The target is nucleoside 2-deoxyribosyltransferase from Desulfitobacterium.

Target sequence: MKAYIGIKYHHDCRNRVTIEKIASILEDAGYETSCIIRDKEKWGSVTLAPNELMEATFKEIDSSNVVVIDVTEKGVGLGIESGYAYAKGIPVYIVAKKGSEMSNTMLGISKKVLIYEELEDMVTMFSK

Starting minibinder sequence: GEELSEELRERLRKAFEGVLEAAEELAEEGGDEEEYEIYAAFFEKKAEEAIKNPKEAERTIRFFEPAREILKGR

Modelled complex:
Amino acid sequence: MKAYIGIKYHHDCRNRVTIEKIASILEDAGYETSCIIRDKEKWGSVTLAPNELMEATFKEIDSSNVVVIDVTEKGVGLGIESGYAYAKGIPVYIVAKKGSEMSNTMLGISKKVLIYEELEDMVTMFSK
Amino acid sequence: GEELSEELRERLRKAFEGVLEAAEELAEEGGDEEEYEIYAAFFEKKAEEAIKNPKEAERTIRFFEPAREILKGR
Repeated sequence: MKAYIGIKYHHDCRNRVTIEKIASILEDAGYETSCIIRDKEKWGSVTLAPNELMEATFKEIDSSNVVVIDVTEKGVGLGIESGYAYAKGIPVYIVAKKGSEMSNTMLGISKKVLIYEELEDMVTMFSK
Repeated sequence: GEELSEELRERLRKAFEGVLEAAEELAEEGGDEEEYEIYAAFFEKKAEEAIKNPKEAERTIRFFEPAREILKGR
């Protein structure tokens, strides 16, 4: 089972710990994880042209069994990725820290939504 | 393959026009014109693939419709 992780990119990679924890939770649940920031951009050491980044992203989603999108920080790109997965019939799981603003459209296309206080709350979302 | 019905072609055309309009409006609101060009090119590529058969057309409409709403901030 392969899980694509979608999350806001920061040039200084200040959310790297968050990304690594999400991946660890999924891996402990039995998923192989894919993350463009980690795997293609190499935490900022590799710069892809915007069209290359977009193509790589959708290629990774195409080969995934689920997409897990953290929308704590809002982004049009995260919505586009979610809509693409939805159209392909790939389950969209939305996770967000308590207090985040949520798109009605993203909620409507999602299969599961978790509002977490701590990332470890996600463990129950992927049990078994 | 199988040709699209006139109704399905019209639905695809409207969905495509809608997502392009939403992307253009976002760029006009002080967004990134380079970002608009990238989204527009991507949507155009998907629309070209969609006319190949009814399954591709329906999948593409299912993508463009939520994409339009997301681009509008909804």

Every structure and outcome here is a computed prediction, and none was measured.

Problem 1. In binder helix 2, Tyr39 rests against the target's Met54, Val76 and Ile80. Does Y39Q do anything to predicted binding?

Solution. Yes, it greatly weakens it in the model, so the starting sequence remains the working design. The variant cannot be placed reliably, leaving its contacts unknown. Polar glutamine is probably a poor substitute for a ring among these hydrophobic side chains.

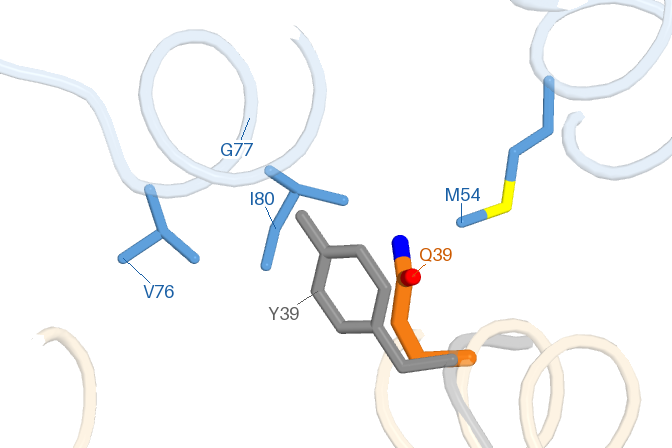
Y39Q overlaid on the earlier pose, with the old side chain gray, the new one orange, and target Met54, Val76, Gly77 and Ile80 blue. Each close-up shows one of several predicted models, with close polar atoms joined by dashes; the text goes by what most predictions agree on, which may be fewer bonds.

Problem 2. Phe42, in binder helix 2, contacts target Met54, Phe58 and Tyr84. Is the F42W variant predicted to bind more strongly than the working design?

Solution. No, it is predicted to be weaker, and its pose is uncertain. The larger indole may not fit a patch that accommodates a phenyl ring.

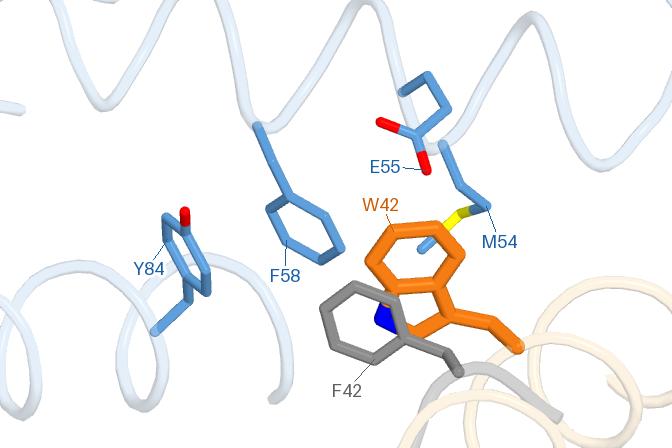
F42W beside target Met54, Glu55, Phe58 and Tyr84.

Problem 3. The binder's loop residue Asp32 has no lasting target contact, while Arg62 in helix 3 lies against target Tyr86 and Ala87, hydrogen bonding to the latter's backbone. Evaluate the effect of D32E+R62L on predicted affinity.

Solution. Predicted affinity falls sharply, and no dependable pose emerges. Leucine cannot make arginine's side-chain hydrogen bond, but this round does not separate the two mutations.

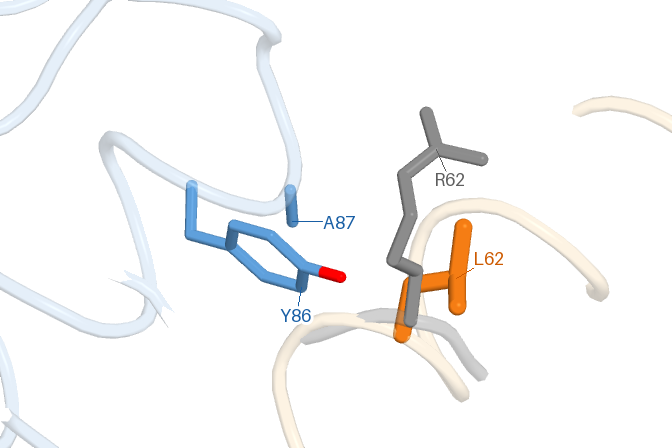
R62L beside target Tyr86 and Ala87.

Problem 4. Y39L replaces the binder ring that meets target Met54, Val76 and Ile80. Tag the variant as better, worse or a tie.

Solution. Much worse in the prediction, with its placement unresolved. Hydrophobicity alone seems insufficient here, perhaps because leucine lacks tyrosine's reach and hydroxyl.

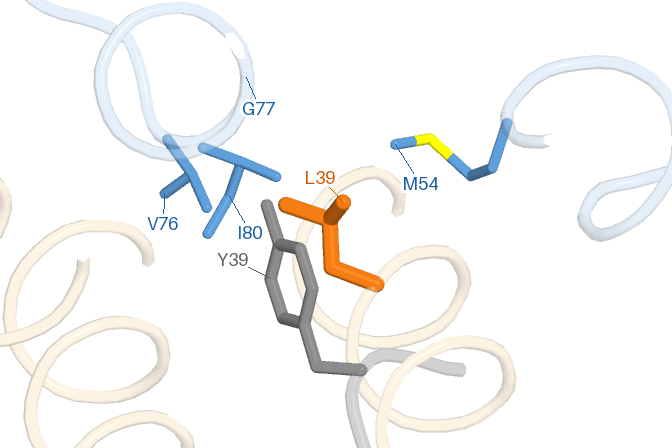
Y39L beside target Met54, Val76, Gly77 and Ile80.

Problem 5. Pro66, in binder helix 3, grazes target Tyr86, Thr105 and Ile109. Would you expect P66K to help the binder engage?

Solution. No, it should hinder engagement severely. The model settles on no pose, and a long, charged lysine may be hard to accommodate on this largely nonpolar surface.

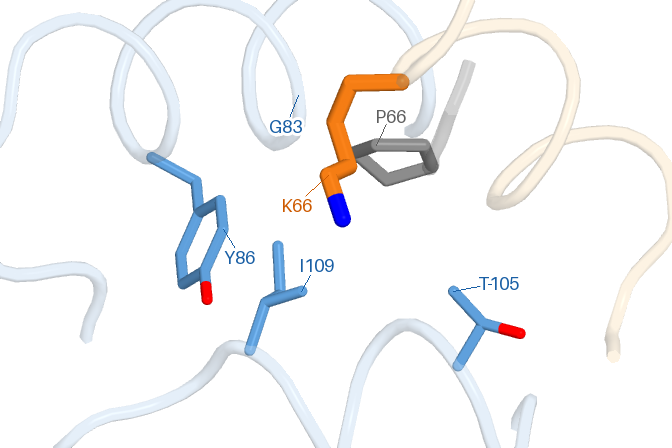
P66K beside target Gly83, Tyr86, Thr105 and Ile109.

Problem 6. Binder Lys46 in helix 2 brushes target Tyr84. Binder Arg59 in helix 3 contacts target Ala87 and Lys88, close to the latter's positive charge. Does K46V+R59M change predicted binding at all?

Solution. Yes, modelled binding weakens, and the pose becomes unreliable. Any relief of charge repulsion is apparently outweighed, though neither mutation can be blamed individually.

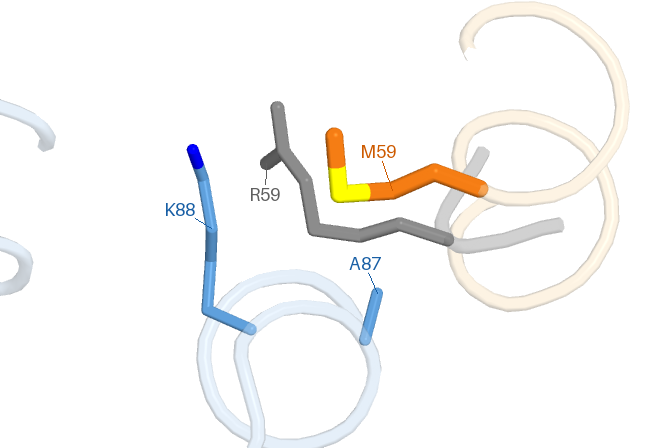
R59M beside target Ala87 and Lys88.

Problem 7. Glu34, in binder helix 2, only just reaches target Pro50. Is E34M a stronger predicted binder than the working design?

Solution. No, it is computed to be far weaker, with no trustworthy placement. The faint original contact does not explain so large a loss.

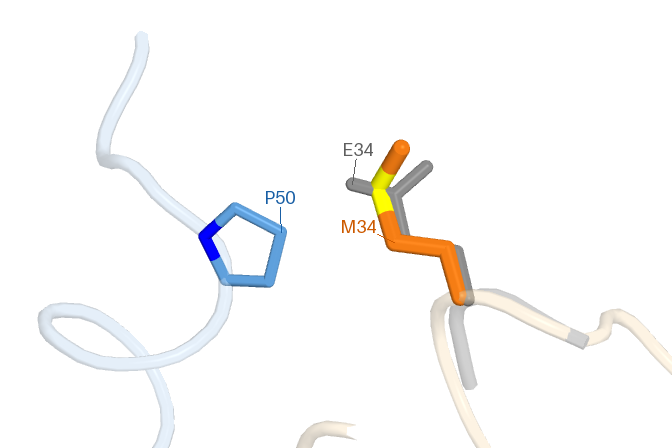
E34M overlaid on the earlier pose, near target Pro50.

Problem 8. In binder helix 2, Glu33 has no consistent target partner, while Tyr39 meets target Met54, Val76 and Ile80. Evaluate the effect of E33I+Y39F on computed affinity.

Solution. Computed affinity drops steeply, and the new contacts cannot be assigned. Phenylalanine keeps the ring, so the missing hydroxyl may matter, but E33I could also contribute.

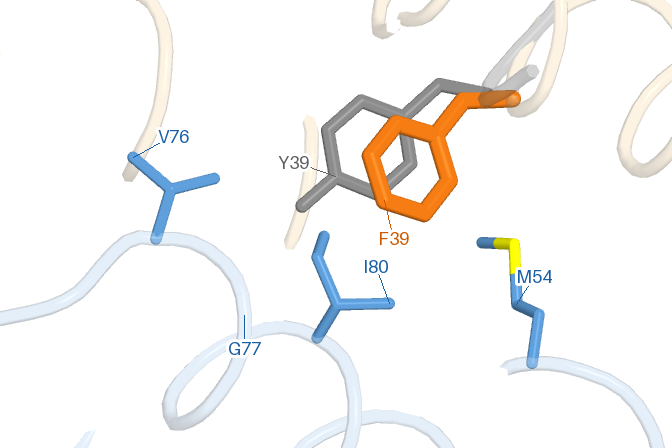
Y39F overlaid on the earlier pose, near target Met54, Val76, Gly77 and Ile80.

Problem 9. In the binder's terminal loop, Gly73 skims target Lys74, and the backbone of binder Arg74 hydrogen bonds with target Ser103, Asn104 and Thr105. Tag G73S+R74A as better, worse or a tie.

Solution. Worse by a wide predicted margin, with an uncertain pose. Alanine retains the backbone groups, so those bonds alone do not explain it. Losing glycine's flexibility might misalign the tail, although the mutations are not tested separately.

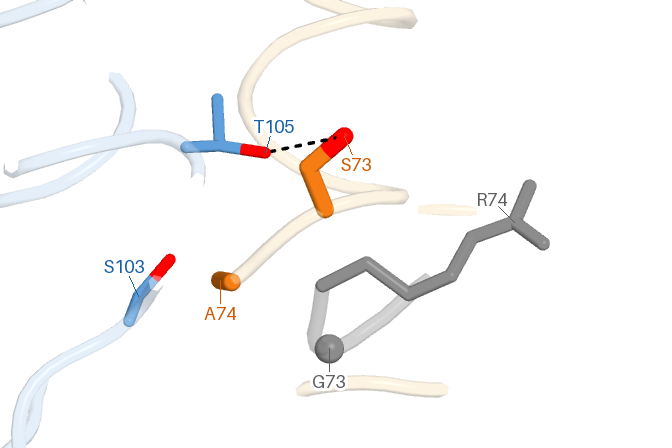
G73S+R74A beside target Ser103 and Thr105.

Problem 10. In binder helix 2, Glu34 grazes target Pro50, and Phe42 sits against target Met54, Phe58 and Tyr84. Would you expect E34D+F42P to help engagement?

Solution. No, it should hinder it greatly, and no credible complex appears. Proline removes the aromatic ring and probably disrupts the helix, while the share due to E34D is unknown.

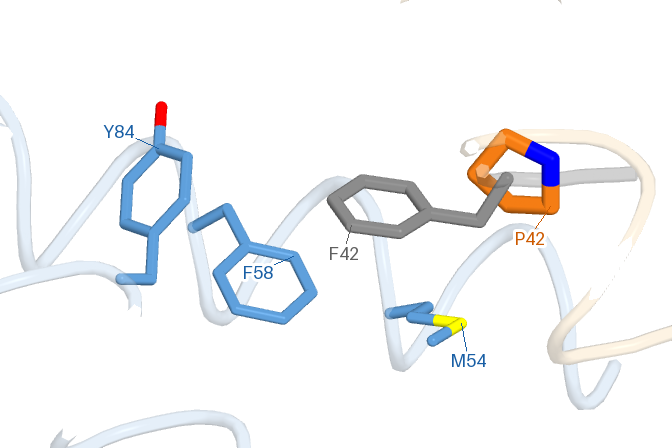
F42P overlaid on the earlier pose, near target Met54, Phe58 and Tyr84.

Problem 11. F42I puts a branched aliphatic side chain where the binder's ring meets target Met54, Phe58 and Tyr84. Does it do anything to modelled binding?

Solution. Yes, predicted binding weakens, and the placement is doubtful. Together with F42W, this suggests that the patch prefers both the flat shape and the size of phenylalanine.

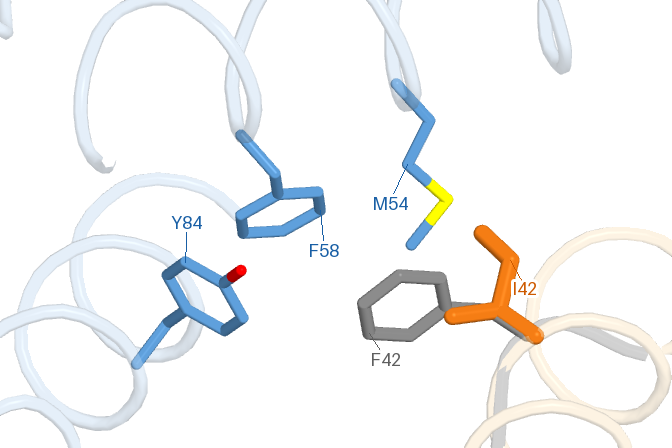
F42I overlaid on the earlier pose, near target Met54, Phe58 and Tyr84.

Problem 12. Lys45 and Lys46, in binder helix 2, lightly touch target Glu55 and Tyr84, respectively. Is K45Y+K46V predicted to bind more strongly than the working design?

Solution. No, it is predicted to be much weaker, without a settled pose. Lost attraction to target Glu55 is one possibility, but such marginal contacts establish no cause.

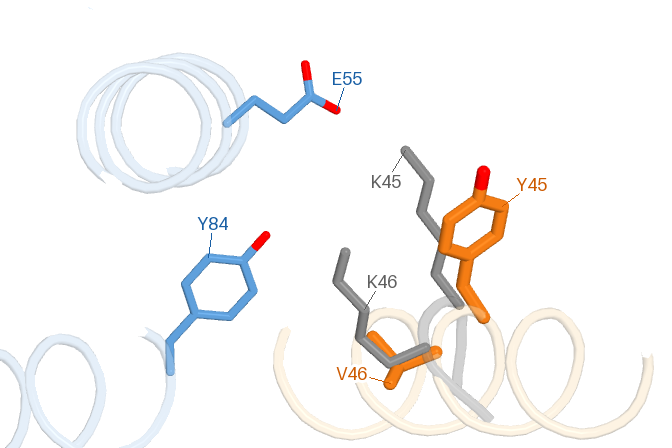
K45Y+K46V overlaid on the earlier pose, near target Glu55 and Tyr84.

Problem 13. Phe43, in binder helix 2, makes glancing contact with target Ile80. Evaluate the effect of F43L on predicted affinity.

Solution. Predicted affinity rises greatly, and F43L joins the working design. Leu43 nestles against target Ile80. Elsewhere, binder Leu26 gains contact with target Gly75, and binder Glu35 meets target Val76 and forms a salt bridge with target Lys8, while binder Arg62 eases away from target Ala87. The smaller leucine may let the helices seat more closely.

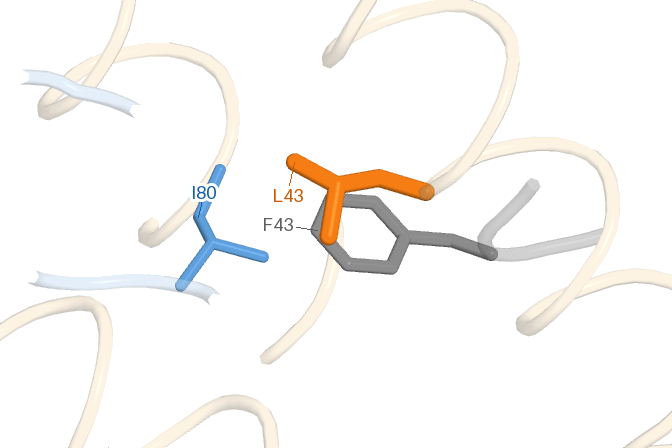
F43L beside target Ile80.

Problem 14. Leu26 in binder helix 1 now contacts target Gly75 and Val76, and Leu71 in binder helix 3 contacts target Val76 and Gly79. Tag L26I+L71Q as better, worse or a tie.

Solution. Far worse in the model, with no reliable pose, so the pair is dropped. Altered branching, added polarity or both may spoil the hydrophobic cover over target Val76.

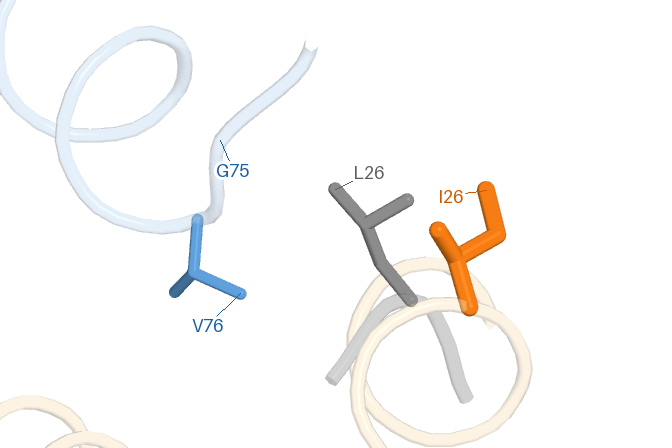
L26I overlaid on the earlier pose, near target Gly75 and Val76.

Problem 15. Binder Tyr39 now contacts target Met54, Phe58, Val76, Gly77 and Ile80 and hydrogen bonds to target Glu81. Binder Pro66 rests on target Tyr86. Would you expect Y39F+P66Y to help engagement?

Solution. No, it should hinder it badly, and the working design stands. Phe39 keeps target Val76, Gly77 and Ile80 but loses Met54, Phe58 and the Glu81 bond. Tyr66 still meets only target Tyr86, while binder Arg59 gains target Ala87 and Lys88. The missing hydroxyl is a plausible cause, consistent with round 8, although Y39F is never tested alone.

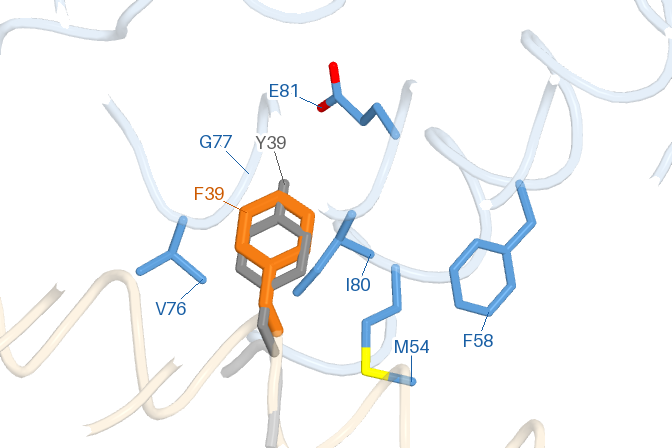
Y39F beside target Met54, Phe58, Val76, Gly77, Ile80 and Glu81.

Problem 16. In binder helix 3, Arg62 now only brushes target Gly83, Tyr86 and Ala87, and Pro66 leans on target Tyr86. Does R62L+P66V do anything to predicted binding?

Solution. Yes, modelled binding strengthens, and both mutations are kept. Leu62 lies against target Tyr86 and Ala87, and Val66 reaches target Gly83, Tyr86 and Ile109. Binder Arg59 gains contact with target Ala87 and Lys88. Compact nonpolar side chains probably suit this surface, but the credit belongs to the pair. R62L also appears in the losing variant of round 3, with a different partner and without F43L, so context may matter.

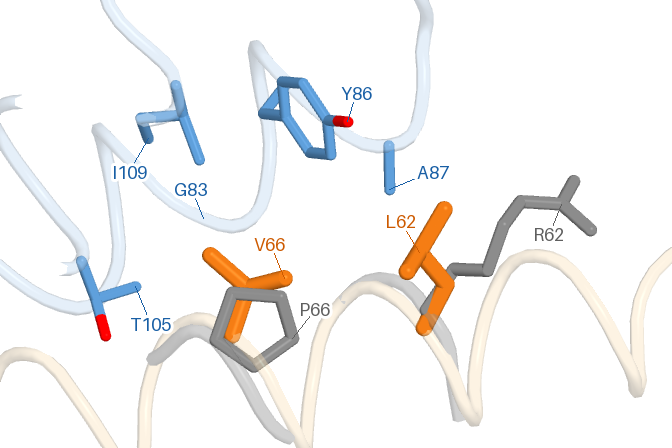
R62L+P66V beside target Gly83, Tyr86, Ala87, Thr105 and Ile109.

The best design overall is F43L+R62L+P66V, predicted to be far better than the start and to have a confidently modelled interface.

Final sequence: GEELSEELRERLRKAFEGVLEAAEELAEEGGDEEEYEIYAAFLEKKAEEAIKNPKEAERTILFFEVAREILKGR

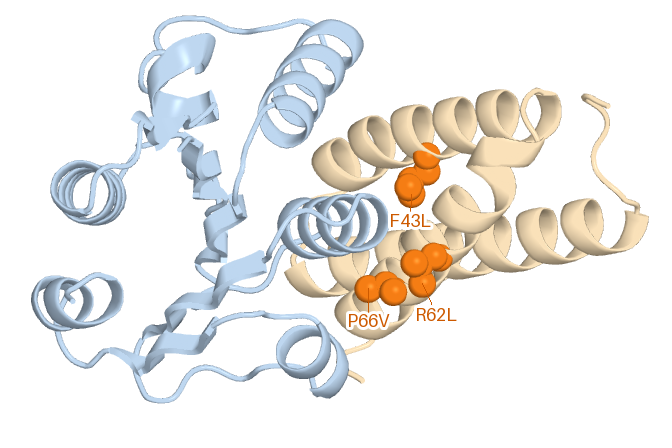
The final complex, with the target pale blue, the binder pale orange and the F43L+R62L+P66V side chains as orange spheres.

The predictions favor a binder that covers the target's hydrophobic helical surface with closely fitted side chains. On binder helix 2, they favor tyrosine at 39, whose ring meets target Met54, Val76 and Ile80 while its hydroxyl reaches Glu81; phenylalanine at 42, against target Phe58 and Tyr84; and leucine at 43, against target Ile80. On binder helix 3, they favor the aliphatic pair Leu62 and Val66 around target Tyr86.

Binder Leu26, Ile38, Phe63, Ile70 and Leu71 extend the nonpolar face. At its edges, binder Glu35 pairs with target Lys8, and the binder's terminal backbone bonds to target Ser103 through Thr105.

The predictions disfavor glutamine or leucine at binder position 39, tryptophan or isoleucine at 42, and lysine at 66. Paired mutations also suggest caution about removing the Tyr39 hydroxyl, changing the leucines around target Val76, or altering the tail. Even lightly contacting binder residues such as Glu34 should not be assumed free to change.